The target is thiol reductase thioredoxin, possibly just one domain of it.

Target sequence: MYWKFIHLELKSMTGIKGVWIRDVMELNEENFDREVIRSKIPVFVFFWASWCTACKRTQEMVKKLDGEYSEKMKIHSLNVDRNFTISERYNIRGVPTFIVFVDGSETKREIGAKSKKQLEEMISEFV

Starting binder, an 80-residue minibinder: QPSEEAKEQIYEQMVEFAAELIEEILEKIANGEEFDEELKELVEDFRRGFERKLRRGVFSPYQAELLEEAVRSLFSMLQQ

Predicted structure:
Amino acid sequence: MYWKFIHLELKSMTGIKGVWIRDVMELNEENFDREVIRSKIPVFVFFWASWCTACKRTQEMVKKLDGEYSEKMKIHSLNVDRNFTISERYNIRGVPTFIVFVDGSETKREIGAKSKKQLEEMISEFV
Amino acid sequence: QPSEEAKEQIYEQMVEFAAELIEEILEKIANGEEFDEELKELVEDFRRGFERKLRRGVFSPYQAELLEEAVRSLFSMLQQ
Repeated sequence: MYWKFIHLELKSMTGIKGVWIRDVMELNEENFDREVIRSKIPVFVFFWASWCTACKRTQEMVKKLDGEYSEKMKIHSLNVDRNFTISERYNIRGVPTFIVFVDGSETKREIGAKSKKQLEEMISEFV
Repeated sequence: QPSEEAKEQIYEQMVEFAAELIEEILEKIANGEEFDEELKELVEDFRRGFERKLRRGVFSPYQAELLEEAVRSLFSMLQQ
């Protein structure tokens, strides 16, 4: 009973889309210090959540940037619902969020959906 | 605190995500397929995201009730 009601309610609001897949190196509480804090080159971190539809398009953009910039900048992702302590440490209140770290310190932050060009402009400042 | 518009966008995104998960699970049940580990992980992501946003007061009582029922339905279906 409740499932049918919920299903009909959900369909009336939106169309059905495919399942989300992560593609770039995923950060977690075990590797964050090594990959971000102690990195000797700048690190671009894409903060996302599985329920975030705008993050799906962003994932593809970040994958392309990784292929283009990987020798000059580390490009990584972090799921905010799987990494509560890090998400709170950096006060991540919305997704997508993008942070550039230099010498382990947050240097720039952009919040909300961005075009590939906007992300390239953000990255180009640090390469 | 996010604006009321931002809260509504979050609710709509979580509704859409839940609907996609429900459809995927139902399709696998109908085809006699097993649930892969990625699908199970996404259901956990939905639950965790819902609980975090609930604790922060993001949802109206109606919205919270709908999403909570979605969580319960998803986990019930995974036990099939």

Every structure and effect you will meet here is a computed prediction, with no binding measurement behind it.

## Variant 1: K53N

We begin on the binder's second helix with K53N, replacing a lysine that lies against the target's W51. Introduced into the starting design, it produces a predicted gain in binding.

The asparagine only grazes W51, and the binder resettles. Among other changes, its R55 meets target F84 and its R56 hydrogen-bonds to the backbone of target R93, while R52 and R56 give up salt bridges. The benefit may come from this new seating. This variant becomes the current lead.

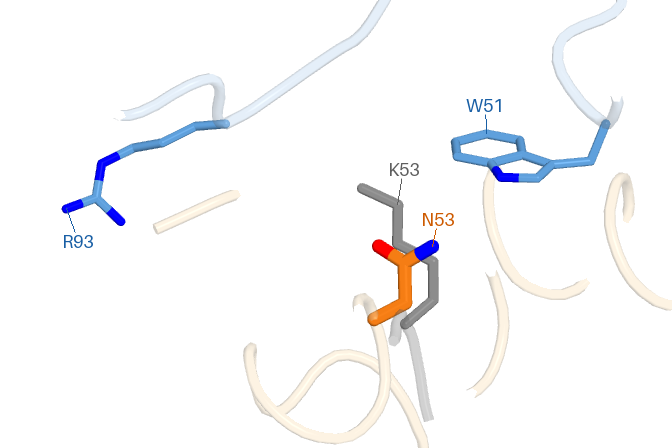
K53N beside target W51 and R93, with the old side chain gray, the new one orange and target residues blue. Throughout, dashed lines are the polar contacts of just the one model drawn; a bond that most other predictions lack is treated as absent in the text.

## Variant 2: D45E

Binder D45, also on helix 2, hydrogen-bonds to target S50 and forms a salt bridge with target R82. Should the binder carry D45E, its predicted affinity will fall sharply.

Glutamate keeps both interactions and even adds a hydrogen bond to target N79. But the binder shifts, and its Q13 and R56 lose contacts with W51 and the R93 backbone. I suspect the extra methylene fits only at the expense of the surrounding interface. We keep D45.

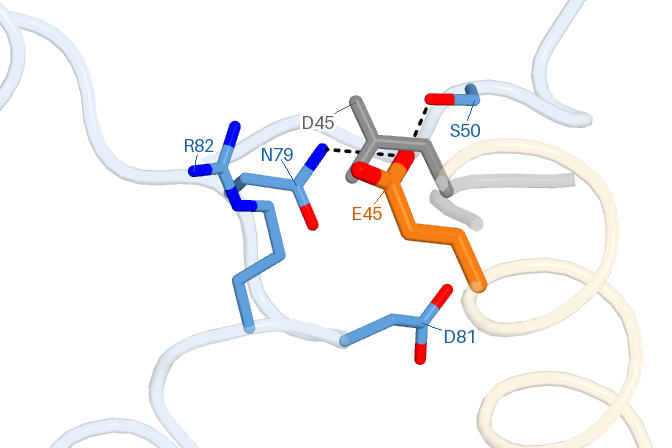
D45E with target S50, N79, D81 and R82.

## Variant 3: L42S

L42S changes a helix 2 leucine that just brushes target I16 and S50. The way I read the prediction, it is a loss for binding.

Serine makes no lasting contact, and binder E41 slips off target R82. The leucine may help hold this stretch of helix in place, something a small polar residue does less well. L42 stays.

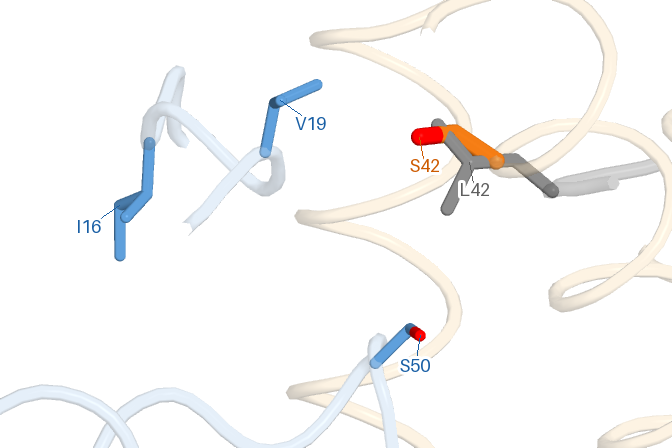
L42S with target I16, V19 and S50.

## Variant 4: L26K

On helix 1, L26K replaces a leucine that has no lasting contact with the target. The computed outcome is a more stable complex.

The lysine makes no such contact either. The binder moves and its E24 leaves target I16, but the contacts don't explain the gain. L26K joins the current lead.

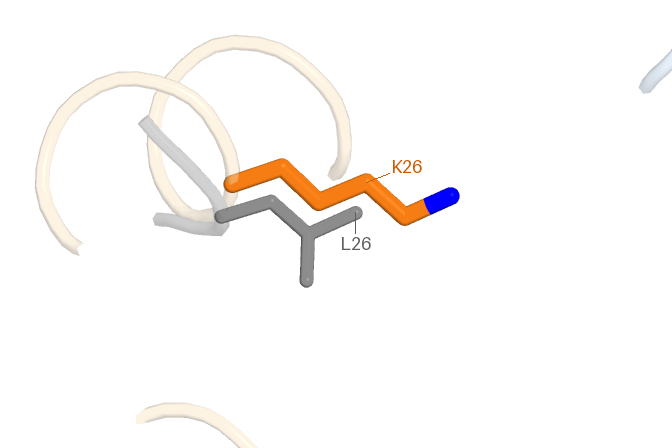
L26K, with no target residue near enough to draw.

## Variant 5: F17V+L42H

Binder F17, on helix 1, rests against target S50 and W51, while binder L42 skims S50. Our model suggests that F17V+L42H severely hinders recognition of the target.

No reliable bound arrangement emerges. Valine probably cannot cover the tryptophan as a phenyl ring does, but histidine may also be unwelcome at 42, and we can't separate the two. Neither is kept.

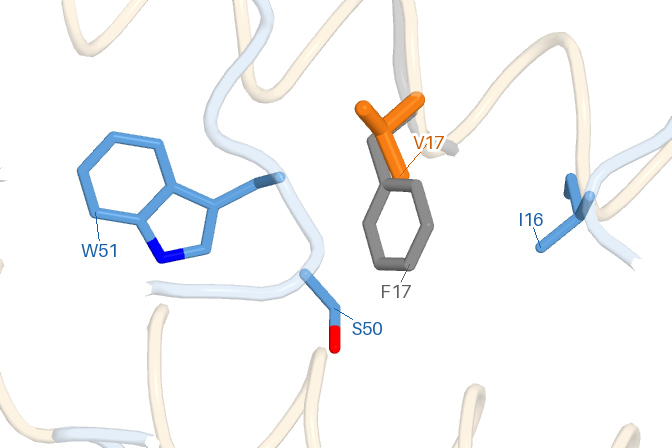
F17V laid onto the earlier design's pose, with target I16, S50 and W51.

## Variant 6: G49A

Binder G49, on helix 2, makes glancing contact with target W51 and D81. Introduced into the current lead, G49A produces a predicted loss in binding.

The new methyl group sits against D81. That is added contact, but it likely crowds a carboxylate where glycine allowed a close approach. The glycine remains.

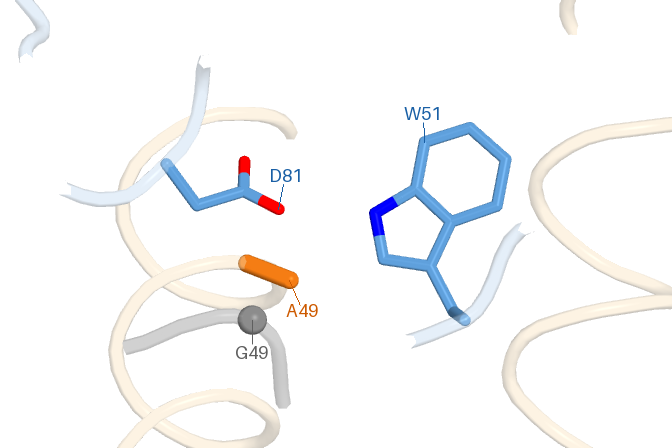
G49A with target W51 and D81.

## Variant 7: Q13R

Back on helix 1, binder Q13 touches target W51 and T53 and hydrogen-bonds to the T53 backbone. With Q13R, we expect affinity to drop steeply.

The model can no longer place the binder with confidence. Arginine is long and positively charged, and its side chain cannot accept hydrogen bonds, so it plausibly suits this stretch of target backbone poorly. We drop the edit.

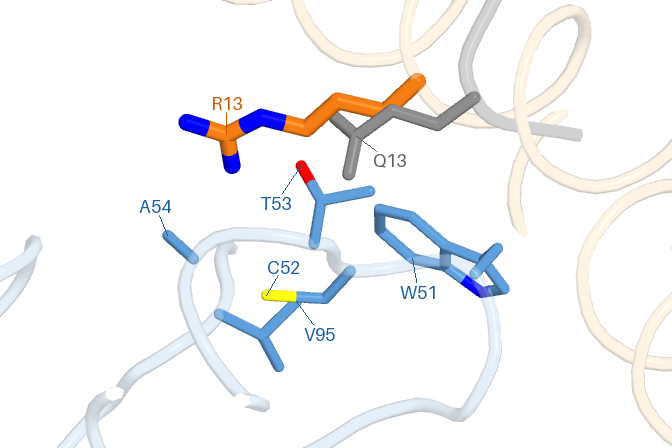
Q13R with target W51, C52, T53, A54 and V95.

## Variant 8: F17Y+D45S+R52I

Here the binder changes at F17, which lies on target S50 and W51; at D45, which holds S50 and R82; and at R52, which touches V80 and hydrogen-bonds to the I92 backbone. As I see the prediction, F17Y+D45S+R52I is a major loss for binding.

There is no dependable complex to inspect. Tyrosine adds a hydroxyl, serine removes a salt bridge, and isoleucine has no side-chain hydrogen bond to offer. Any of these could be responsible, and none goes forward.

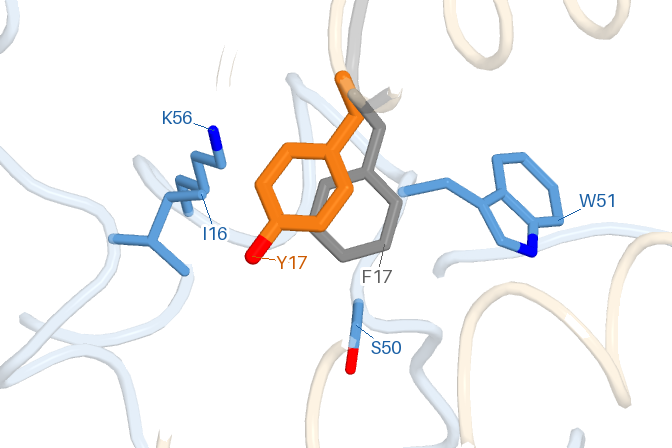
F17Y laid onto the earlier design's pose, with target I16, S50, W51 and K56.

## Variant 9: Q13E+L66M

Q13E+L66M changes the binder glutamine that contacts target W51 and T53, plus a helix 3 leucine with no stable target contact. The predicted outcome is a complex about as stable as before.

Glutamate only grazes W51, C52 and T53, without the backbone hydrogen bond, and methionine stays off the target. So that bond seems dispensable, unless L66M compensates for it. The current lead stands.

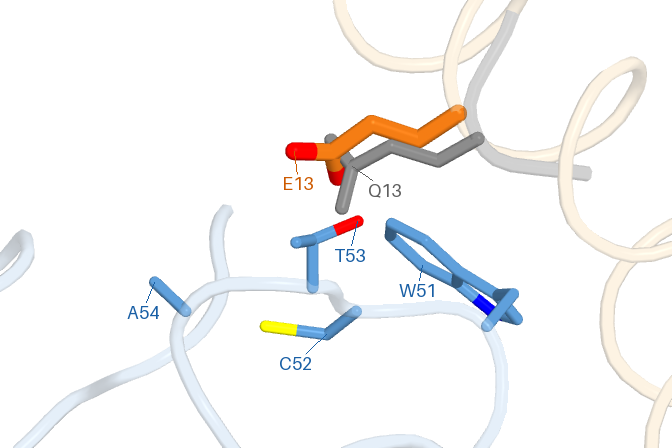
Q13E with target W51, C52, T53 and A54.

## Variant 10: V15F+E41Q+R56N

Binder V15 makes no regular target contact, and binder E41 forms a salt bridge with target R82. Binder R56 bonds to the backbone of target R93, which puts positive charges close together. Our model suggests that V15F+E41Q+R56N enhances recognition.

F15 stays off the target, and Q41 still touches R82 without the salt bridge. N56 hydrogen-bonds to R93 with no charge conflict. As the binder shifts, its R52 trades the I92 backbone for a salt bridge with target D81. Relief of repulsion is an appealing explanation, but no edit is tested alone. All three enter the current lead.

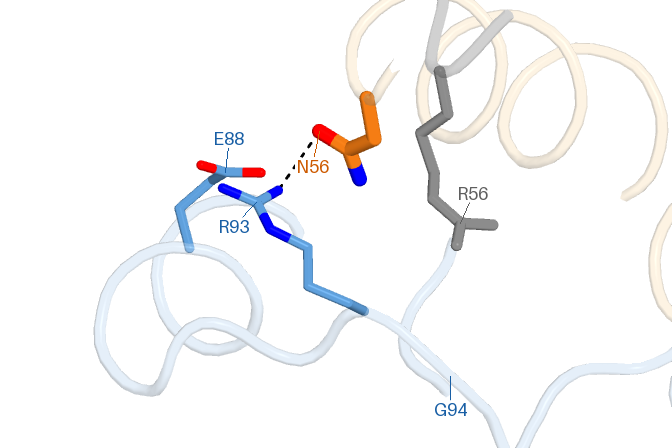
R56N with target E88, R93 and G94.

## Variant 11: E38K

E38K reverses the charge of a binder glutamate lying against target K17. Introduced into the current lead, it produces essentially no net change in predicted binding.

The lysine finds no lasting partner, and binder E24 and L42 also let go of K17. Apparently this patch contributes little. We keep E38.

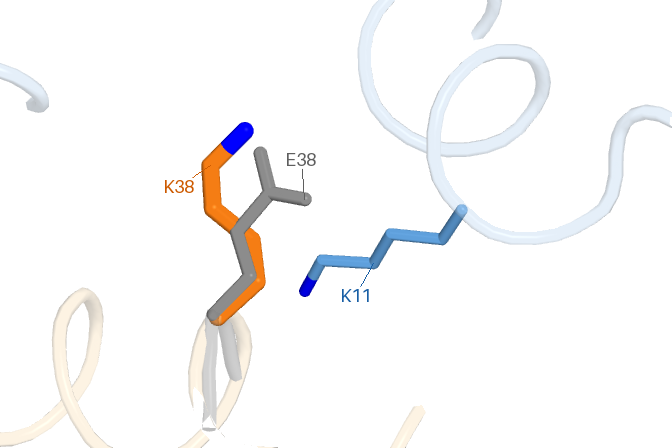
E38K near target K11, with the old binder laid onto the new pose.

## Variant 12: Q13D+R48N

In the current lead, binder Q13 bonds to the backbone of target T53, and binder R48 leans on target D81. Should the binder carry Q13D+R48N, its predicted affinity will rise.

D13 hydrogen-bonds to both the backbone and the side chain of T53, and touches W51. N48 stays against D81 and adds a hydrogen bond to its backbone. The contacts with target K17 disappear. Short polar side chains may let the helices sit snugly against the target, though we can't divide the credit. Both edits join the current lead.

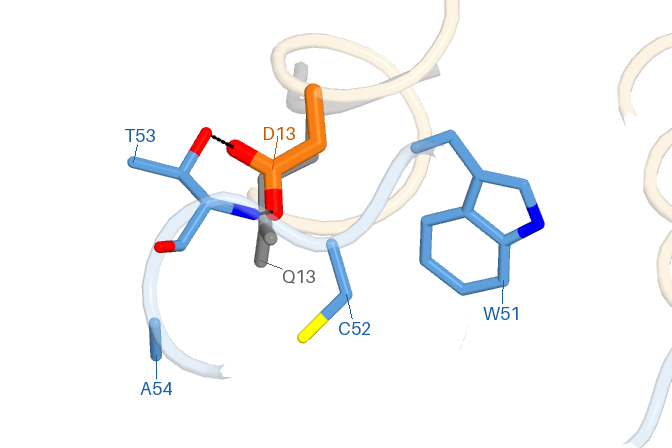
Q13D with target W51, C52, T53 and A54.

## Variant 13: N48L+G49A+R52E

These helix 2 positions surround target D81. N48 bonds to its backbone, G49 skims it, and R52 forms a salt bridge with it while touching target V80. To my eye, the prediction makes N48L+G49A+R52E a heavy loss for binding.

The binder finds no convincing position. Leucine removes a hydrogen bond, and glutamate would set negative charge against D81. G49A was already unfavorable alone, so the blame may be shared. We keep none of them.

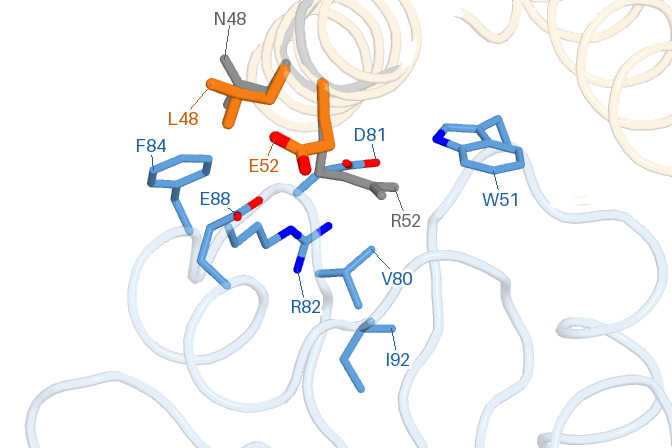
R52E and N48L laid onto the earlier design's pose, with target W51, V80, D81, R82, F84, E88 and I92.

## Variant 14: R55Q

Binder R55, on helix 2, by now has no persistent target contact. The modelled outcome of R55Q is a complex of roughly unchanged stability.

The binder shifts, but glutamine finds no partner either, which suggests this position does little at the interface. R55 stays.

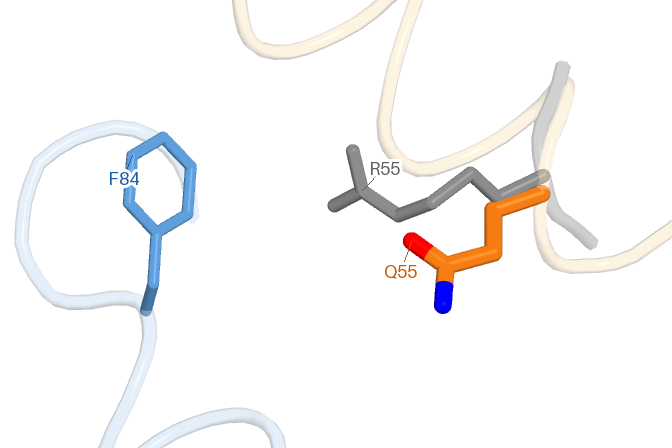
R55Q near target F84.

## Variant 15: Q41R

Binder Q41 rests against target R82. Our model suggests that Q41R has little effect on recognition.

Arginine keeps the contact despite bringing like charges together. Perhaps these flexible side chains can turn their charged tips toward water. With no gain, we retain Q41.

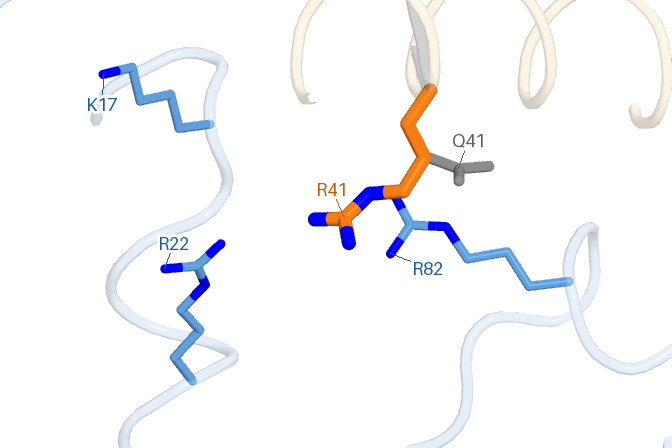
Q41R with target K17, R22 and R82, the old binder laid onto the new pose.

## Variant 16: Q41A+D45A+R55S

Binder Q41 touches target R82, D45 holds both S50 and R82, and R55 has no regular partner. Introduced into the current lead, Q41A+D45A+R55S produces a large predicted loss in binding.

A41 only brushes R82, A45 loses the hydrogen bond and salt bridge, and S55 stays off the target. Since 41 and 55 have tolerated other edits, D45A is my main suspect, though it isn't isolated. The current lead is unchanged.

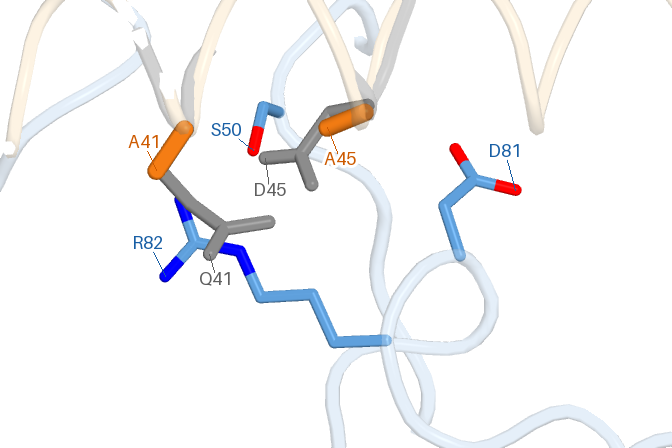
D45A and Q41A with target S50, D81 and R82, the old binder laid onto the new pose.

## What this target wants

The best design overall is variant 12, carrying Q13D+V15F+L26K+E41Q+R48N+K53N+R56N. It has a confidently modelled interface and is predicted to bind far better than the starting binder.

Final sequence: QPSEEAKEQIYEDMFEFAAELIEEIKEKIANGEEFDEELKQLVEDFRNGFERNLRNGVFSPYQAELLEEAVRSLFSMLQQ

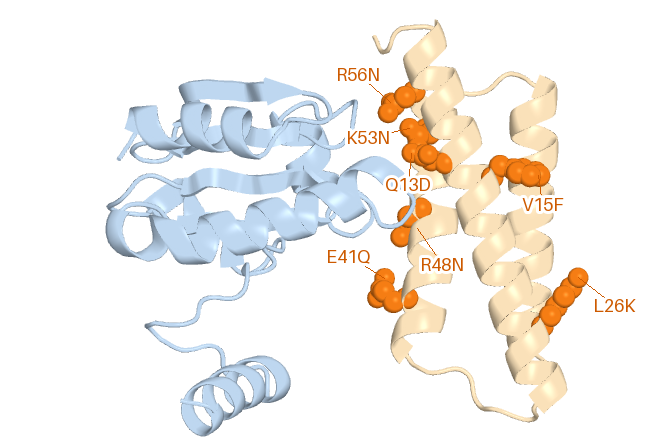
The final complex, with the target pale blue, the binder pale orange and side chains that differ from the start as orange spheres.

The predictions favor a binder that grips the target's loops with two helices. On helix 1, the hydrophobic I10, M14 and F17 cover target W51, while a short hydrogen-bond acceptor, D13, meets target T53.

On helix 2, they favor aspartate at 45 for target S50 and R82, with glycine at 49 to leave room. Asparagine at 48 and arginine at 52 engage target D81, and a neutral asparagine at 56 meets target R93. Asparagine is preferred to lysine at 53, as is lysine to leucine at 26, away from the interface. The support for the choices at 13, 17, 48, 52 and 56 comes from combined edits, so it is less certain.

Binder positions 38, 41 and 55 look tolerant. The predictions argue against arginine at 13, serine at 42, alanine at 49 and even the modest step to glutamate at 45. Be wary, too, of replacing F17 or R52, or of stripping the charge from D45, since every combination that does so fares much worse in the model.